# Side-chain requirements of a minibinder for a DUF192 domain

The target is a DUF192 domain-containing protein from Chromatiales.

Target sequence: MTVGGERFVVELASTPTSRQRGLMGRSRLATGHGMLFLYPKEAPRTFWMRNVHFALDILYLDADWRIVDLVASAPPCLVLPCSEYPSARAARYVLELPAGSSDRLGLSPGHQLTPPPGLP

Starting minibinder sequence: SDERAQLAELKAEVAREVRRQIREKYERLVASGKLTGEAIRDFVNSARDALAQLAFLLMTDELGNG

Every structure and effect described here is computed, not measured.

## The first helix and the C-terminal tail

The first trial introduces L10→F + V14→E into the binder's first helix, and predicted binding appears enhanced. F10 lies against target Q20, R21 and M24, as the leucine did. E14 replaces a nonpolar contact with target R50 by a salt bridge and also reaches target M24, while binder E17 loses its own bridge to R50. The new charge pairing may help, but the two mutations are not separated. Both are carried forward in the baseline, the best design so far.

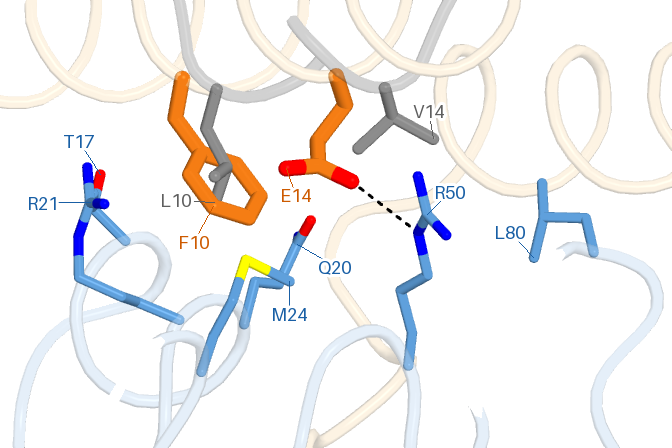
L10→F + V14→E near target Q20, R21, M24 and R50, with old side chains gray, new ones orange and target residues blue. Here and below, any dashes link polar atoms that lie close in one sampled model; some don't hold up in repeat predictions, and the text doesn't count them.

In the second trial, the E3→D + L57→F + G64→D variant is predicted to bind more tightly than the baseline. D3 hydrogen bonds to target T15 as well as T17, and F57, on the second helix, sets an aromatic ring where leucine met target W48. In the tail, D64 keeps the glycine's backbone hydrogen bonds to target T46 and W48, while its side chain meets target R19 and F47 and hydrogen bonds to Y39. All three mutations join the baseline, their individual contributions unresolved.

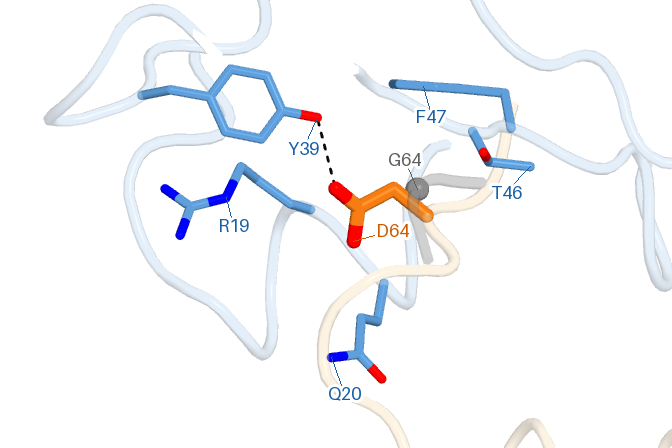
G64→D among target R19, Q20, Y39, T46 and F47.

Introduced into this baseline, K11→R + Q21→E + L63→V produces a large loss in predicted binding. R11 gains a hydrogen bond to target Q20, and E21 exchanges a hydrogen bond to the backbone of target L78 for a salt bridge with target R50. V63 retains target T46 and W48 but no longer reaches F47 or E84. The shorter side chain may cost more in packing than the new polar contacts repay.

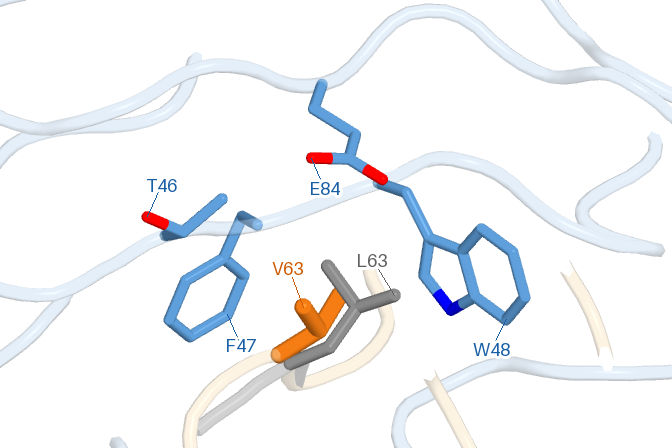
L63→V beside target T46, F47, W48 and E84.

Predicted affinity is compromised in the trial of Q21→M + E62→D + D64→G. M21 rests on target V79 instead of bonding to the L78 backbone, and binder position 62 stays marginal to the interface. G64 preserves the backbone pairing but gives up target R19, F47 and Y39. This is the most visible structural loss, though it need not be the cause.

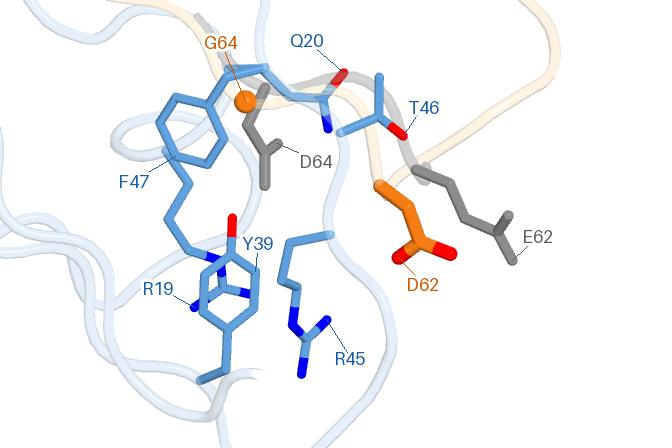
D64→G and E62→D with target R19, Y39, R45, T46 and F47.

In the presence of L7→Q + F10→W + E14→Y, modelled binding is greatly diminished. In the baseline, L7 covers target P16, T17 and Q20, F10 continues that patch, and E14 pairs with target R50. The variant cannot be placed reliably on the target, so its contacts are unknown. Making one position polar while enlarging two others on the same helical face plausibly spoils the fit.

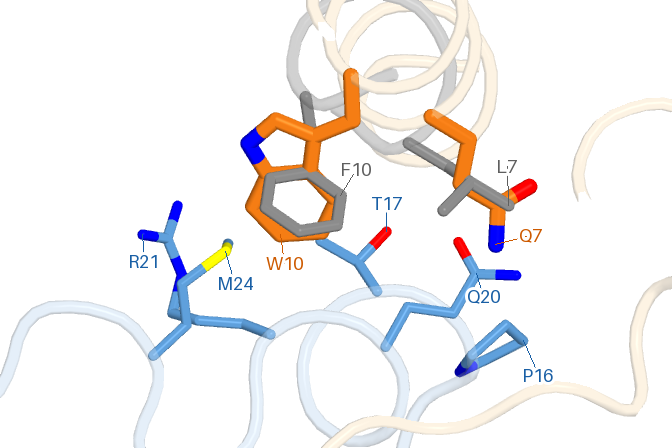
F10→W and L7→Q with target P16, T17, Q20, R21 and M24.

The L7→H + F56→H variant is expected to bind less tightly than the baseline. H7 still lies on target P16 and T17 and hydrogen bonds to T17 and Q20, but the leucine's packing against Q20 is gone, and binder D3 loses its bond to target T15. Either residue at binder position 56 only grazes target E84. The pattern suggests that leucine seats this end of the helix better than a polar ring does, although an effect of H56 cannot be excluded.

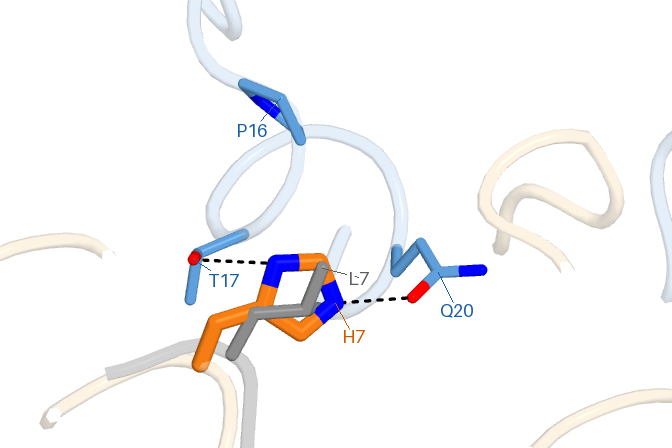
L7→H beside target P16, T17 and Q20.

E62→A + G66→P produces a loss in computed binding. A62 gives up only a faint contact with target T46. The terminal glycine, however, forms backbone hydrogen bonds with target L23 and W48, and proline replaces these with packing on target T46. Proline has no amide hydrogen and restricts the backbone, which probably makes it a poor match for this site.

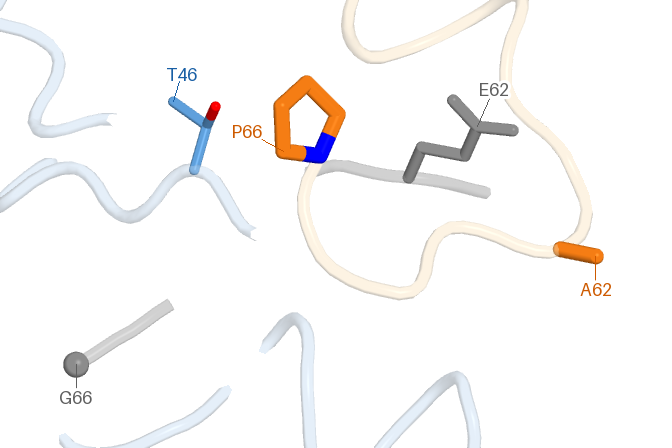
G66→P and E62→A near target T46, with the old binder laid onto the new pose.

## The middle of the first helix and the centre of the tail

Predicted affinity is essentially unaltered for E17→S + Q21→M, and the baseline is retained. Binder position 17 only brushes target R50 before and after, while M21 again trades the bond to target L78 for contact with V79. Neither original side chain seems critical. By inference, the loss in the fourth trial owes more to its tail mutations than to M21.

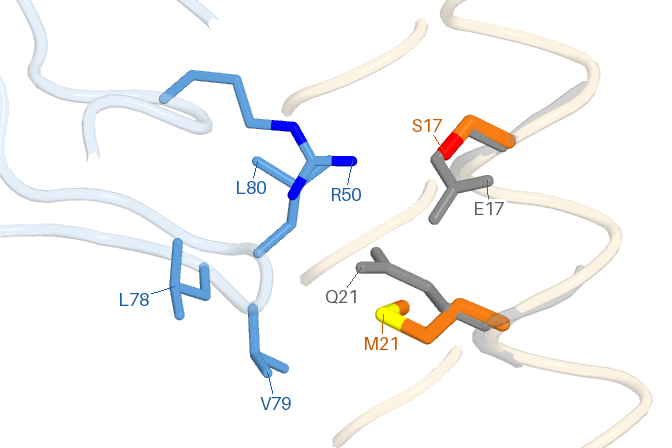
Q21→M and E17→S with target R50, L78, V79 and L80.

With E14→Y + D64→W, predicted binding appears sharply diminished. The mutations remove the carboxylates that pair with target R50 and hydrogen bond to target Y39, and no dependable arrangement of the complex emerges. Large rings may be hard to accommodate at either site. Both variants containing Y14 behave this way, which casts suspicion on that residue without isolating it.

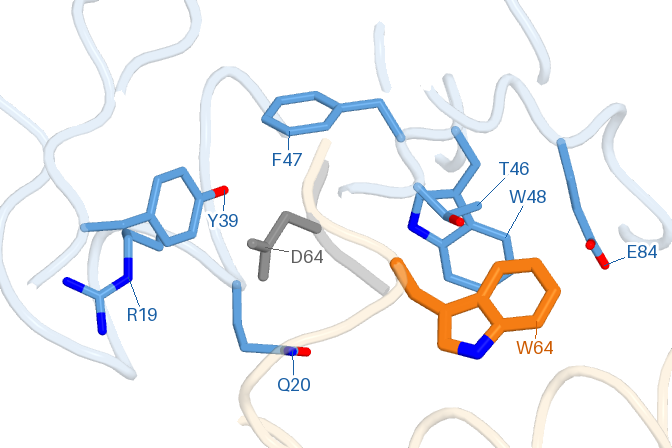
D64→W with target R19, Y39, T46, F47 and W48.

The Q21→F + K34→V variant is modelled as binding about as tightly as the baseline and is not adopted. F21 loses the hydrogen bond to target L78 and finds no lasting replacement, while binder position 34, in a loop, makes no persistent target contact in either form. The bond from binder Q21 again looks dispensable.

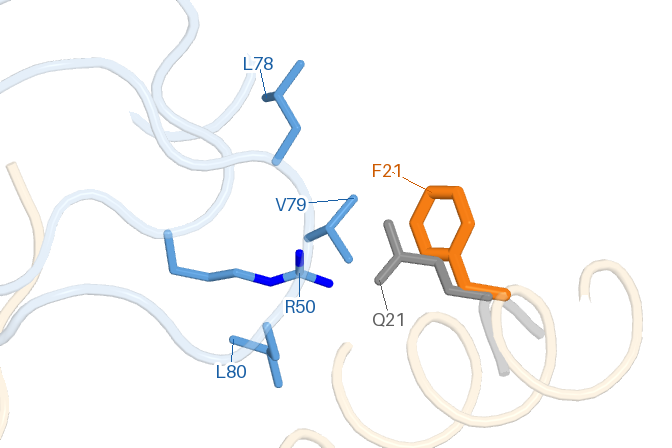
Q21→F near target R50, L78, V79 and L80.

## Contacts around target W48 and the helical segment at P16–R21

Introduced into the baseline, F10→V + F57→W + N65→L produces a large predicted loss in binding. V10 withdraws from target Q20 and M24 and scarcely reaches R21, whereas W57 remains on target W48. L65 touches more of the target, including M24, M49 and V52, but cannot reproduce the asparagine's hydrogen bond to the backbone of target R50. The added nonpolar contact apparently fails to offset the missing bond, the smaller residue at position 10 or the bulkier one at 57.

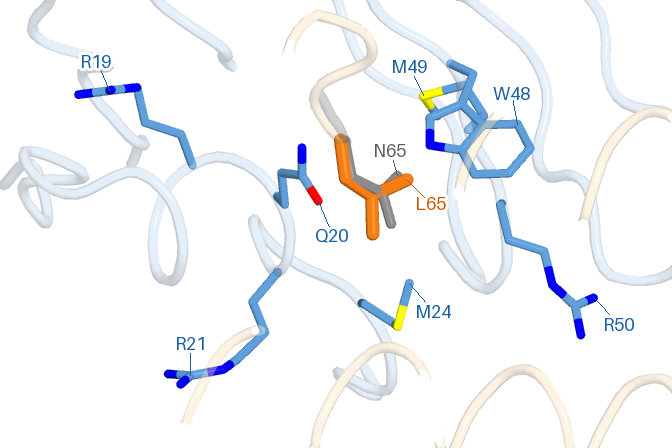
N65→L among target R19, R21, M24, W48, M49 and R50.

Computed affinity is severely compromised for V18→L + D64→L. L18 meets target L80 just as valine did. L64, by contrast, leaves target R19, Y39 and F47 to lie against T46, W48 and E84, and its backbone hydrogen bonds disappear. Binder D3 and L7 also lose contacts, at the far end of the chain. Displacement of the tail from its backbone pairing is the likeliest explanation.

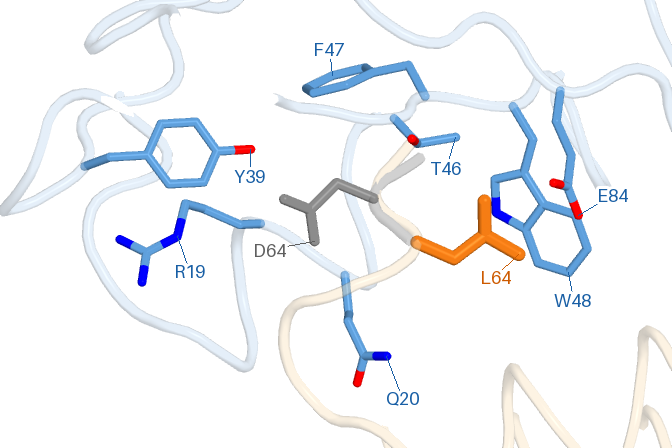
D64→L with target R19, Y39, T46, F47, W48 and E84.

In the presence of D3→M + F57→V + D61→N, predicted binding is again much diminished. M3 loses the aspartate's hydrogen bonds to target T15 and T17 and hardly engages the surface. V57 still touches target W48, though with a much smaller side chain, and N61 turns a glancing contact with target Q20 into a hydrogen bond. Loss of the N-terminal polar anchor, poorer coverage of the tryptophan, or both could account for the result.

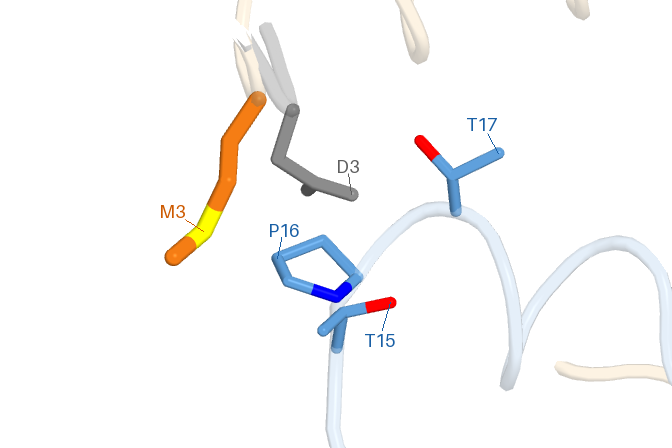
D3→M beside target T15, P16 and T17.

The F10→L + Y26→R variant is predicted to bind more tightly than the baseline, and it becomes the new baseline. The restored L10 keeps target Q20 and R21 but lacks the phenylalanine's contact with M24. Neither tyrosine nor arginine at binder position 26 engages the target steadily, so the contacts do not explain the gain. The trial does suggest that an aromatic ring is unnecessary at position 10.

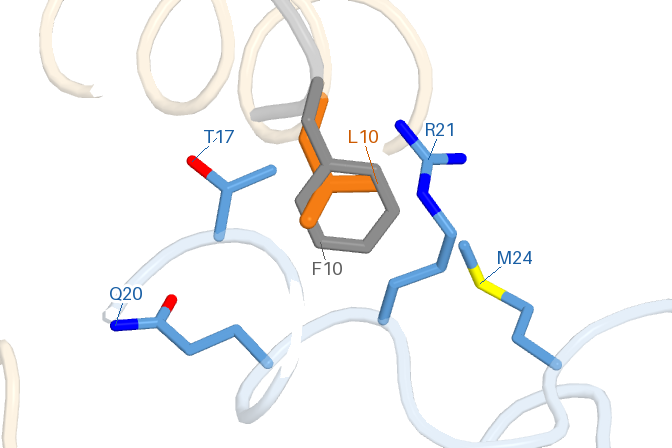
F10→L with target T17, Q20, R21 and M24.

## The second helix and the two ends of the binder

Added to this baseline, A50→L + E62→L produces a large loss in modelled binding. L50 extends the alanine's contact with target L80 to P81, and L62, like the glutamate, only skims target T46. Meanwhile, binder D3 loses hydrogen bonds to target T15 and T17. Extra bulk at position 50 may shift the whole binder, although removal of the charge at 62 could also matter.

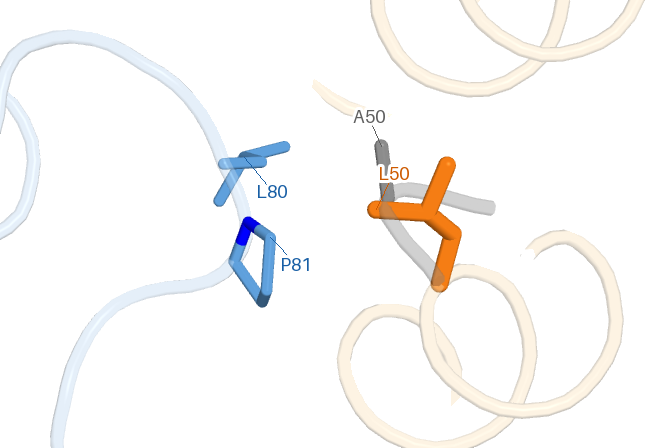
A50→L beside target L80 and P81.

Expected affinity is about unaltered for D3→E + E14→V + D64→G, which restores three starting residues, and the baseline stands. E3 still hydrogen bonds to target T17, though not to T15. V14 contacts target M24 and R50 without the salt bridge, and G64 keeps only the backbone pairing. New interactions of binder K11 with target Q20 and binder E13 with target R21 may compensate. Since this variant differs from the start only by F57 and R26, that pair probably supplies much of the accumulated gain.

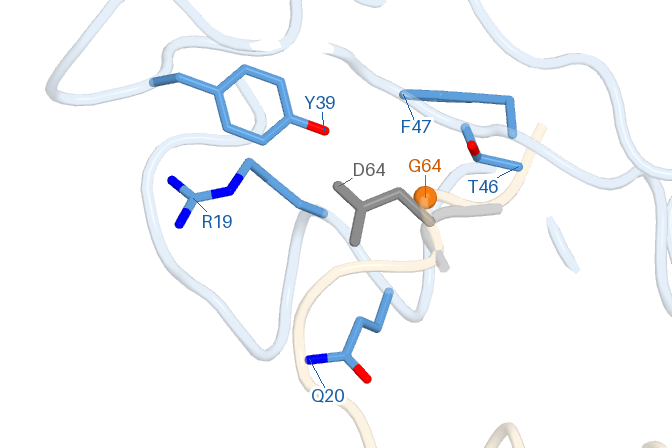
D64→G with target R19, Q20, Y39, T46 and F47.

With L63→F + D64→V, computed binding appears greatly diminished. F63 keeps target T46, W48 and E84 but loses F47. V64 retains the backbone pairing and lies against target R19, F37, Y39 and F47, without the hydrogen bond to Y39. Because glycine can be tolerated without that bond, its absence is an insufficient explanation. A poor fit of the branched valine, or of the ring at position 63, is more plausible.

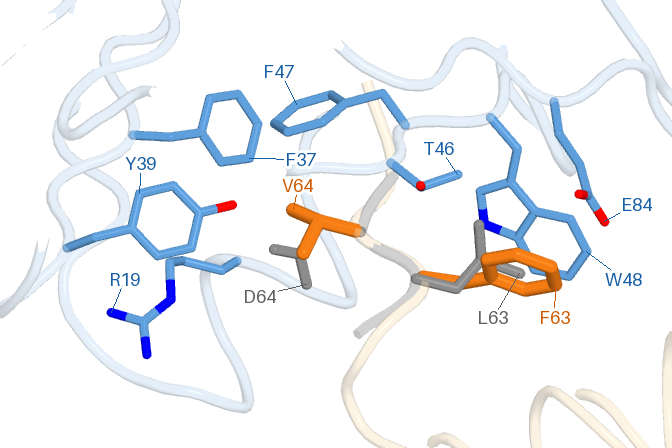
D64→V and L63→F among target R19, F37, Y39, F47 and W48.

## The interface as a whole

The best design is that of the fourteenth trial, which carries E3→D + V14→E + Y26→R + L57→F + G64→D relative to the start. It is predicted to bind far better than the starting design, and its interface is modelled with confidence.

Final sequence: SDDRAQLAELKAEEAREVRRQIREKRERLVASGKLTGEAIRDFVNSARDALAQLAFFLMTDELDNG

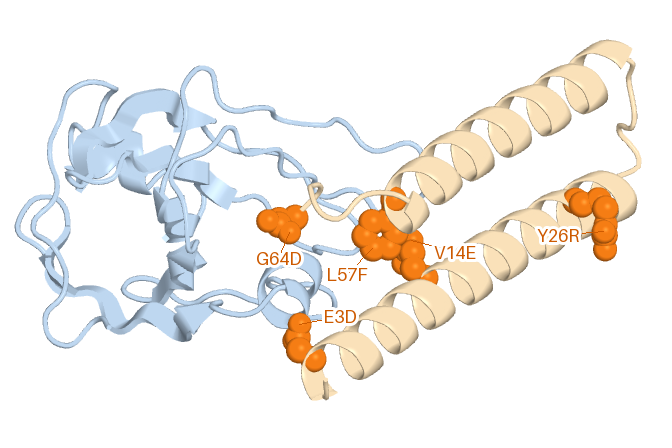
The final complex, with the target pale blue, the binder pale orange and side chains that differ from the start as orange spheres.

The predictions favor a binder whose tail, at positions 64 to 66, pairs with the backbone of target T46, W48, R19 and L23. The preferred residues are leucine at 63 to reach target F47, aspartate at 64 (or glycine, in some settings), asparagine at 65 to bond with the backbone of target R50, and glycine at 66.

On the first helix, they favor an acidic residue at 3 for target T17, leucine at 7 and leucine or phenylalanine at 10 along the target's helical segment, and glutamate or valine at 14 against target R50. Binder positions 17 and 21 appear permissive, and R26 accompanies a gain with no evident contact. On the second helix, they favor a small alanine at 50 against target L80 and phenylalanine at 57 against target W48. Binder Q53 hydrogen bonds to target C82 and E84, but its importance is untested.

The predictions disfavor variants with hydrophobic side chains at binder position 64, valine or phenylalanine at 63, leucine at 50 or 65, proline at 66, methionine at 3, polar residues at 7, tyrosine at 14, or valine at 10 or 57. Every variant replacing binder E62 also fares worse, despite its slight contact. Since all these mutations occur in combination, each preference is an inference, but together they favor preserving the tail's backbone pairing and the fit of the helices over simply adding hydrophobic contact.